# Mutating a nanobody against a Prymnesium polylepis thioredoxin domain

The surface this nanobody covers is a helical stretch near the target's C-terminus, together with the strands beside it. It offers hydrophobic side chains interspersed with charged ones. The target is a thioredoxin domain-containing protein from Prymnesium polylepis.

Target sequence: MPSDYQAGANVLDLLDVVRWNAGNTIHRPHSSRVVEVVSAAGLEKLLAQNRLVLVAFTTRWCSRCLTLSAEFDAASALLAAANPPVVLGSVNIDDPLNRQLTTRFAILSFPVGKIFHRGRFVGDFMGGSEAHEIVAEMLTIRDDLQLAETIEFREKDEL

Starting binder: QVQLQESGGGLVQPGGSLRLSCAASGSISSIAIMGWYRQVPGKERELVATILSGGLTNFADSARGRFTISRGNAKNTVYLQMNNLKPEDTAVYYCWSLERGGSRTETWGQGTQVTVSS

In silico complex, binder last:
């Protein structure tokens, strides 16, 4: 739903809506490794297949989301090439198949980044929004999570 | 070197709540993980909860859902909020930290007693 949609819309306004949906926020450069999530099932698959994932929740009418999209594109290639990799995903909540995810994750504002490790939500991304800041923070989180894996909780004890 | 100081232990009835605090001082910028262990006499210390420098948290199954771990505004204080306490939560609780890098230096607080009894 465009926020600038004028009262008294005509045919050119309808074509403008189609043109708007073909705008820069949907198309990613070839070098991007951002995984576009198109459903709740798609999110589950992304999280099952990747050990550490940062997911950005966005809407097309959010100017900060547009800026973040470019930064995600740049960061994603560097993070995907890391060893072990960090995967960046994007959920656009304007897609009806994604809308239920806003309730599931209690999303109140955009953009917001959510971090998943070994398929579980582990916290919100609180780093900076420029590509180099995203890369640095996620690599630190990756390394700290690896360190945390060396310490044991007593969960598989007495069955 | 890192130094840790706990507070907030005490005696509480079953079903009650306590909040433990741990203040870190010294060379704290190298800390990757802070957390809480507990120890019942005659048993090994067991990990209860962790918080990473980035704010990410994890919990033992016995604590999940009842305990929360958080960081203060200055980031040098960590809190363990313990709700719906049970007699089996009775233990000495130790604040603990682990530094990044090859040394992986651990630091322990002196411990604070939590007693849950009717």
């Amino acid at each position: 739903m465009p926020s600038d949609y004028q009262a008294g819309a005509n045919v050119l306004d309808l074509l403008d809506v189609v043109r708007w949906n073909a705008g820069n926020t949907i198309h990613r450069p070839h070098s991007s490794r951002v995984v576009e999530v198109v459903s709740a099932a798609g999110l589950e698959k992304l999280l099952a297949q990747n050990r550490l994932v940062l997911v950005a929740f966005t809407t097309r009418w959010c100017s900060r989301c547009l800026t973040l999209s470019a930064e995600f594109d740049a960061a994603s290639a560097l993070l995907a090439a890391a060893n072990p990799p960090v995967v960046l995903g994007s959920v656009n909540i304007d897609d009806p198949l994604n809308r239920q995810l806003t309730t599931r994750f209690a999303i109140l504002s955009f953009p917001v980044g959510k971090i998943f490790h070994r398929g579980r939500f582990v916290g919100d991304f609180m780093g900076g929004s420029e590509a180099h800041e995203i890369v640095a923070e996620m690599l630190t989180i990756r390394d700290d999570l690896q360190l945390a894996e060396t310490i044991e909780f007593r969960e598989k004890d007495e069955l | 070197q890192v130094q840790l100081q706990e507070s907030g232990g005490g005696l509480v009835q079953p079903g009650g709540s306590l909040r433990l605090s741990c203040a870190a001082s010294g060379s704290i910028s190298s800390i990757a993980i802070m957390g809480w262990y507990r120890q019942v006499p005659g048993k090994e210390r067991e990990l209860v909860a962790t918080i990473l420098s980035g704010g990410l948290t994890n919990f033992a199954d016995s604590a999940r859902g009842r305990f929360t771990i958080s960081r203060g505004n200055a980031k040098n204080t960590v809190y363990l909020q313990m709700n719906n306490l049970k007699p089996e939560d009775t233990a000495v609780y130790y604040c603990w930290s682990l530094e990044r890098g090859g040394s992986r230096t651990e630091t322990w607080g002196q411990g604070t007693q939590v007693t849950v009894s009717s």

All structures and binding effects here are computed predictions, not laboratory measurements. Residues are numbered sequentially along each chain, not by an antibody scheme. Every mutation is in the binder, and each mutant is built from and compared with the incumbent, the best design so far.

## 1. I33->F and L56->M

Q: Would I33->F with L56->M likely weaken the binder's hold?

A: Yes, the predicted hold is far weaker, so the starting design stays. I33 in CDR1 rests on target L147 and A148, while L56 in CDR2 nestles among target I115, V122, G123, I141 and L145. The mutant cannot be placed reliably, and neither mutation can be blamed alone.

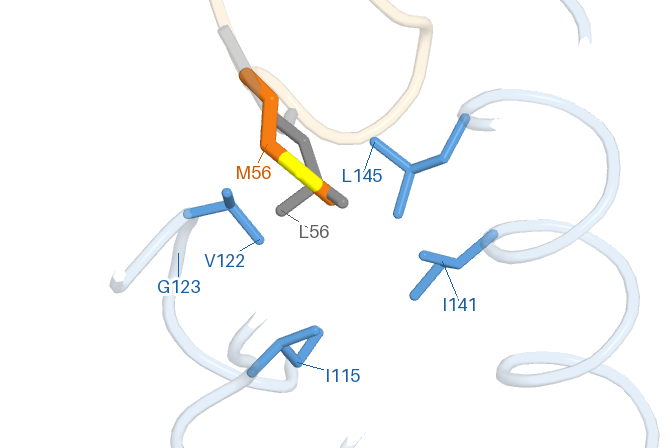
L56->M beside target I115, V122, G123, I141 and L145, with the old side chain gray, the new one orange and target residues blue. In every panel, a dashed line is a polar contact in that particular model; the discussion ignores those that don't recur across predictions.

## 2. N58->G and R104->Y

Q: Does the mutant with N58->G and R104->Y retain, exceed or fall short of the incumbent's binding?

A: It is predicted to fall short and is set aside. N58 in CDR2 touches target F153, and R104 in CDR3 lies against target L147. Either contact might suffer, but the mutant's position is too uncertain to tell.

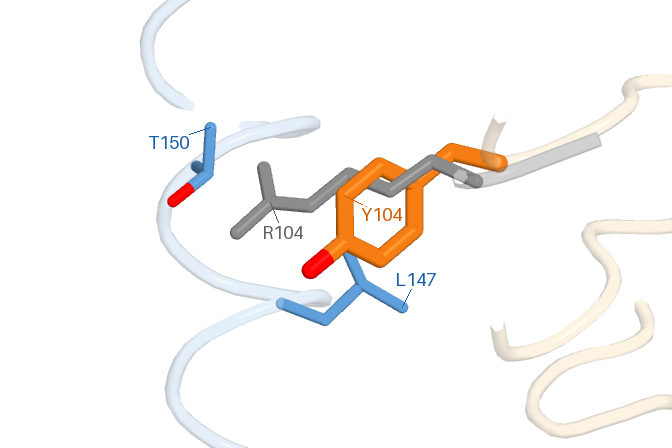
R104->Y near target L147 and T150.

## 3. T57->I and W96->L

Q: Suppose T57->I and W96->L are present. Is this a poorer binder?

A: No, it is predicted to be about as good, and the incumbent stays. In CDR3, leucine keeps W96's contact with target I151. In CDR2, T57 only grazes target V122, whereas I57 forms a backbone-to-backbone hydrogen bond with it. The binder shifts, gaining a salt bridge from D61 to target R120 but losing S53's hydrogen bond to target D144, so gains and losses may cancel.

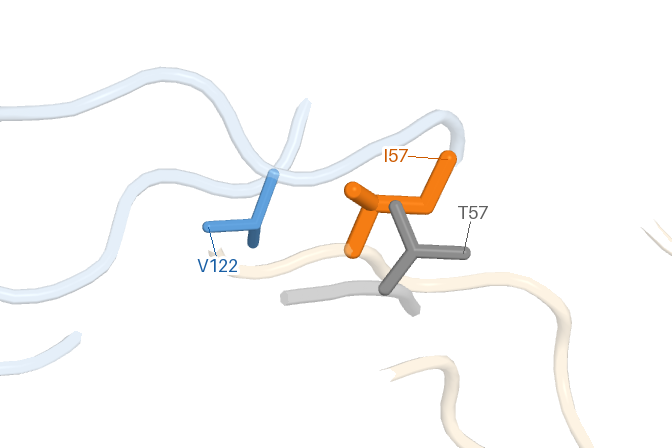
T57->I beside target V122.

## 4. I33->E

Q: Would I33->E likely compromise the binder's grip?

A: Yes, severely in the prediction, and the mutant is dropped. No dependable bound structure emerges. Glutamate puts a charge where isoleucine meets target L147 and A148, probably a poor match for that nonpolar patch.

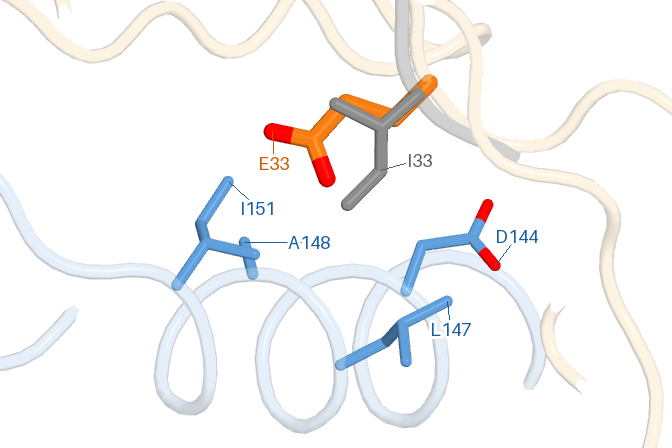
I33->E, laid onto the earlier design's pose, with target D144, L147, A148 and I151.

## 5. I33->S

Q: Does the I33->S mutant match, surpass or trail the incumbent?

A: Its predicted binding trails far behind, so I33 stays. The mutant's placement is uncertain, but small, polar serine plausibly cannot cover target L147 and A148 as isoleucine does.

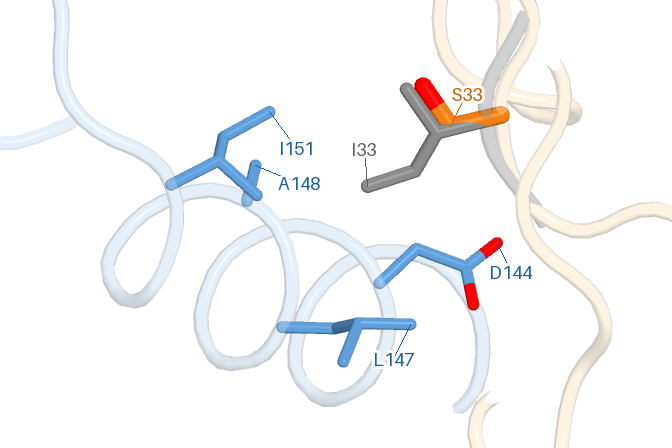
I33->S, laid onto the earlier design's pose, with target D144, L147, A148 and I151.

## 6. L98->E and R104->K

Q: Suppose CDR3 carries L98->E and R104->K. Does the binder become poorer?

A: Yes, it is predicted to be much poorer, and neither mutation is kept. Both original residues touch target L147, and L98 also meets target I151. An acid may suit this greasy surface badly, but there is no trustworthy pose, and the two effects cannot be separated.

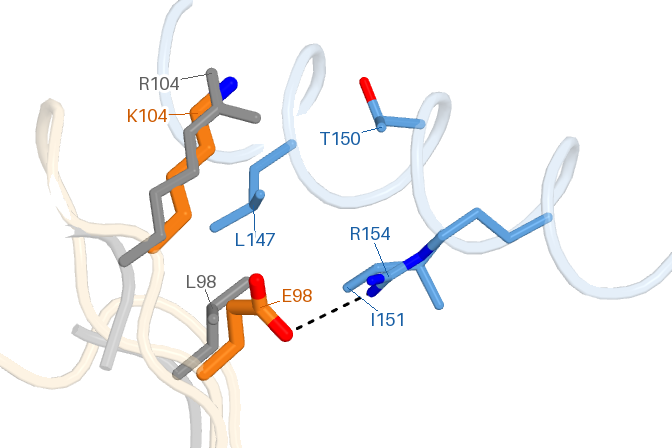
L98->E and R104->K near target L147, T150, I151 and R154.

## 7. R100->H

Q: Is R100->H likely to loosen the binder's hold?

A: Yes, the modelled hold loosens greatly, and the incumbent stands. R100 in CDR3 forms a salt bridge with target D144. Histidine is shorter and mostly uncharged, so it probably cannot replace that bridge, although its own contacts are unresolved.

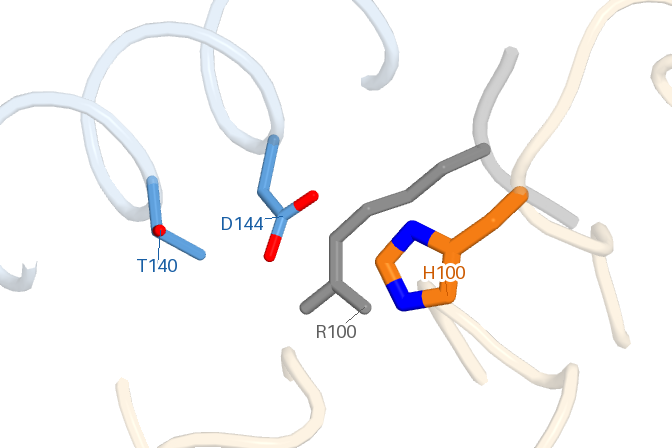
R100->H near target T140 and D144.

## 8. R100->Y

Q: Does the R100->Y mutant retain, exceed or fall short of the incumbent's binding?

A: It falls far short in the prediction and is discarded. No convincing pose is found. Tyrosine can donate a hydrogen bond but has no positive charge for target D144, which again suggests that the salt bridge matters.

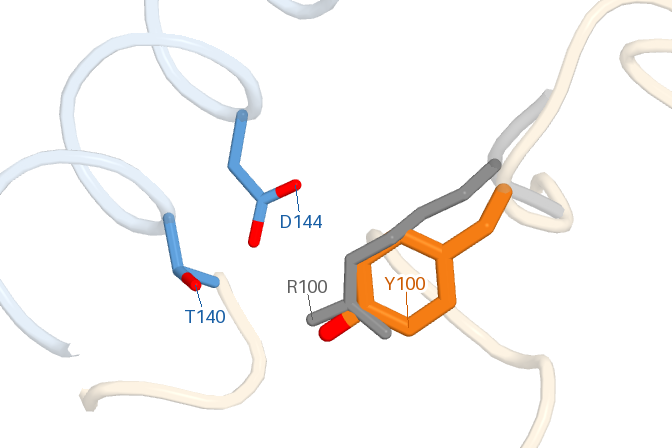
R100->Y, laid onto the earlier design's pose, with target T140 and D144.

## 9. G54->A

Q: Suppose G54->A is present. Does binding suffer?

A: No, predicted binding is far better, and this mutant becomes the incumbent. G54 in CDR2 only brushes target E137, while alanine's methyl group settles against target I141. It likely fills a small hydrophobic gap and may also steady the loop.

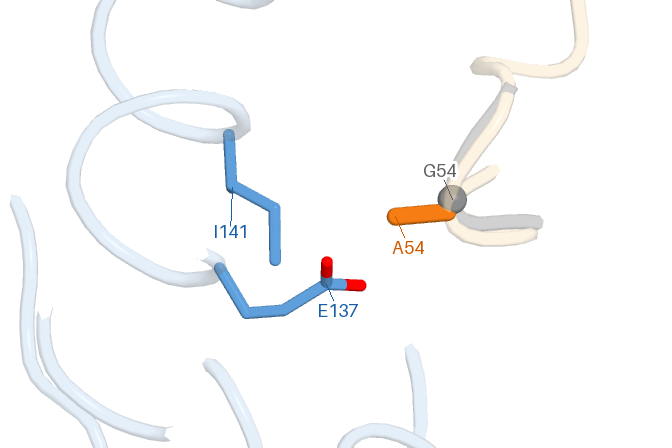
G54->A beside target E137 and I141.

## 10. I33->R

Q: Would I33->R likely compromise the hold on the target?

A: Yes, a large loss is predicted, and the mutant is rejected. Its binding position is unclear. With glutamate, serine and arginine all faring badly, target L147 and A148 appear to favor a compact hydrophobic partner.

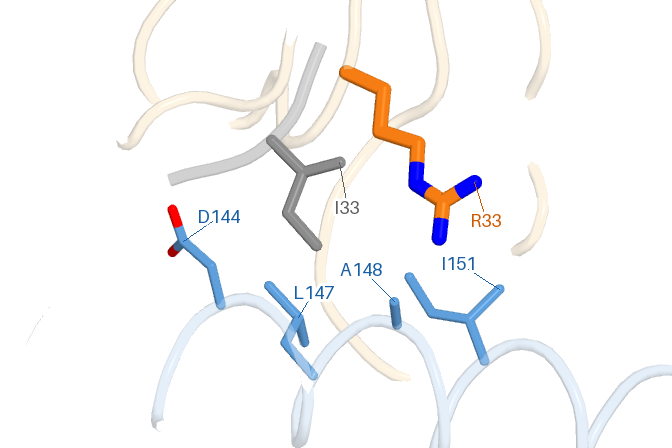
I33->R near target D144, L147, A148 and I151.

## 11. L98->K

Q: Does the L98->K mutant keep, improve on or lose the incumbent's binding strength?

A: It is predicted to keep about the same strength and is not carried forward. Lysine lies against target L147 as leucine does, presumably using the hydrocarbon part of its side chain.

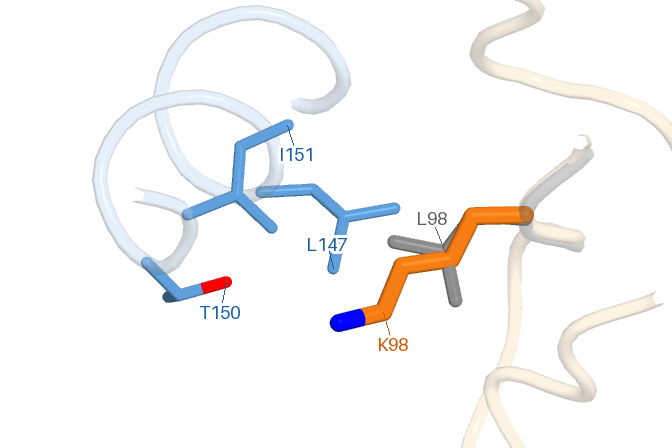
L98->K near target L147, T150 and I151.

## 12. L52->F

Q: Suppose CDR2 carries L52->F. Is the result a poorer binder?

A: Yes, a far poorer one by prediction, so L52 stays. Phenylalanine keeps leucine's contacts with target D144 and L145 and adds target A148. Elsewhere, polar links form to target R154 and E155, but binder L47, N58 and A60 all lose target F153. The ring may be too bulky for the binder to seat well.

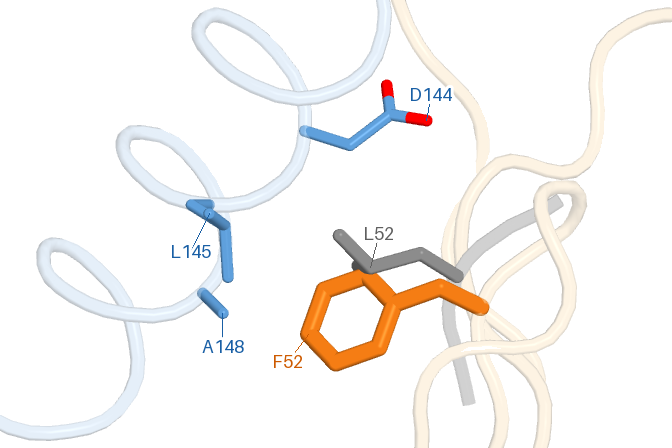
L52->F against target D144, L145 and A148.

## 13. L56->V and N58->E

Q: Would L56->V with N58->E likely weaken the grip?

A: Unlikely; the grip is expected to tighten, and this mutant is the new incumbent. The smaller V56 keeps target V122 and I141 but gives up target I115 and G123. Position 58 trades target F153 for a hydrogen bond to target H117, a salt bridge with target R118 and contact with target V122.

Elsewhere, binder Y37 gains hydrogen bonds to target R154 and E155, while binder S53 loses its bond to target D144. The new charge pair plausibly helps, but neither mutation is tested alone.

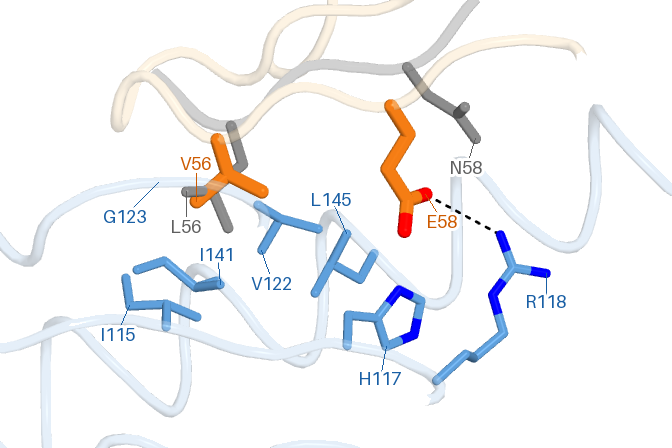
L56->V and N58->E among target I115, H117, R118, V122, G123, I141 and L145.

## 14. E58->R

Q: Does the E58->R mutant equal, exceed or fall short of the incumbent?

A: Its computed binding falls far short, so E58 stays. Arginine leaves target H117, R118 and V122, instead hydrogen bonding to the backbone of target A148 and I151 and touching target F153. The binder shifts, and its Y37 loses target R154 and E155. Reversing the charge beside target R118 probably turns attraction into repulsion.

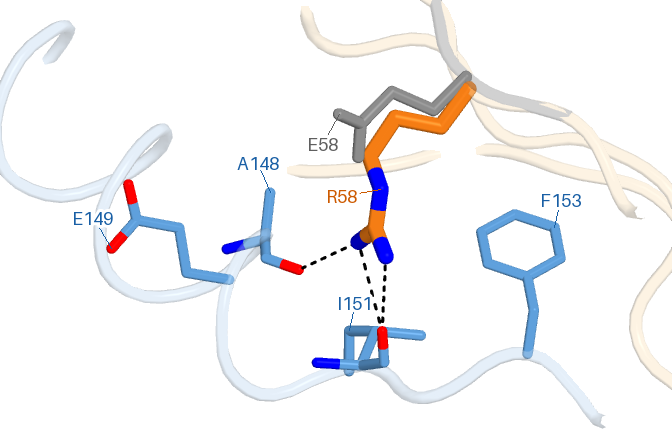
E58->R, with the old binder laid onto the new pose, near target A148, E149, I151 and F153.

## 15. L98->A

Q: Suppose L98->A is present. Does the binder become poorer?

A: No, it is predicted to be better and takes over as the incumbent. Leucine presses on target L147 and I151, which alanine scarcely reaches. Binder L47, L52 and E58 gain packing against target E152, I141 and H117, respectively, while binder Y37 loses its hydrogen bonds and binder R104 leaves target L147. Less bulk may let other residues settle closer, though these mixed changes do not clearly explain the gain.

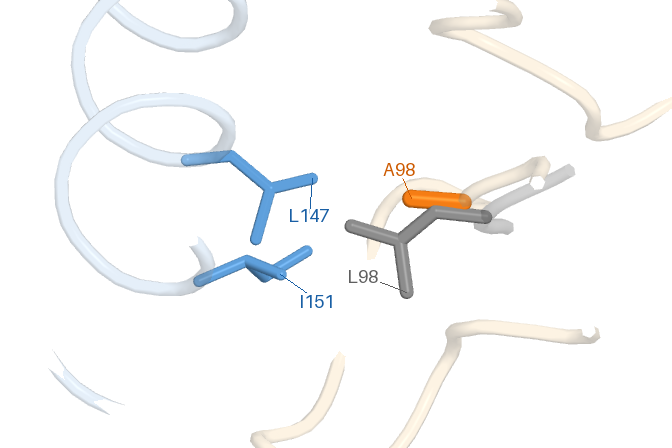
L98->A beside target L147 and I151.

## The resulting design

The best design carries G54->A, L56->V, N58->E and L98->A. It is predicted to bind far better than the start, with a confidently modelled interface.

Final binder: QVQLQESGGGLVQPGGSLRLSCAASGSISSIAIMGWYRQVPGKERELVATILSAGVTEFADSARGRFTISRGNAKNTVYLQMNNLKPEDTAVYYCWSAERGGSRTETWGQGTQVTVSS

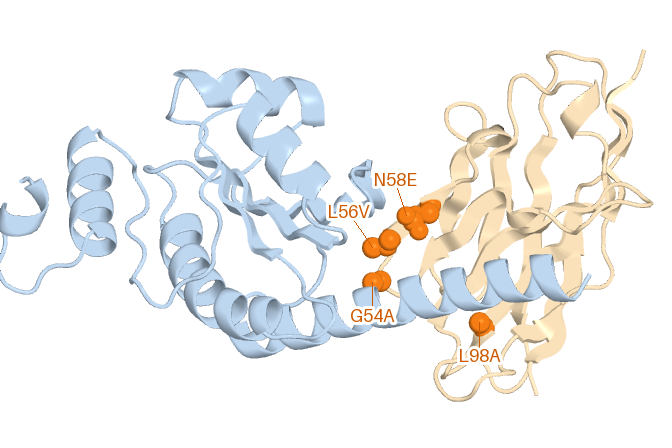
The whole final complex, with the target pale blue, the binder pale orange and side chains that differ from the start as orange spheres.

## What this target wants from a binder

The predictions favor modestly sized hydrophobic side chains at the center: I33 against target L147 and A148, L52 against target I141 and L145, A54 against target I141, and V56 between target V122 and I141. Around them, they favor complementary charges, with positive R100 facing target D144 and negative E58 facing target H117 and R118.

Binder position 57 bonds to target V122 through its backbone, which threonine also manages in the final design, and W96 covers target I151. Position 98 tolerates lysine, but alanine improves predicted binding.

The predictions argue against charged or small polar residues at binder position 33, phenylalanine at 52, arginine at 58, and histidine or tyrosine at 100.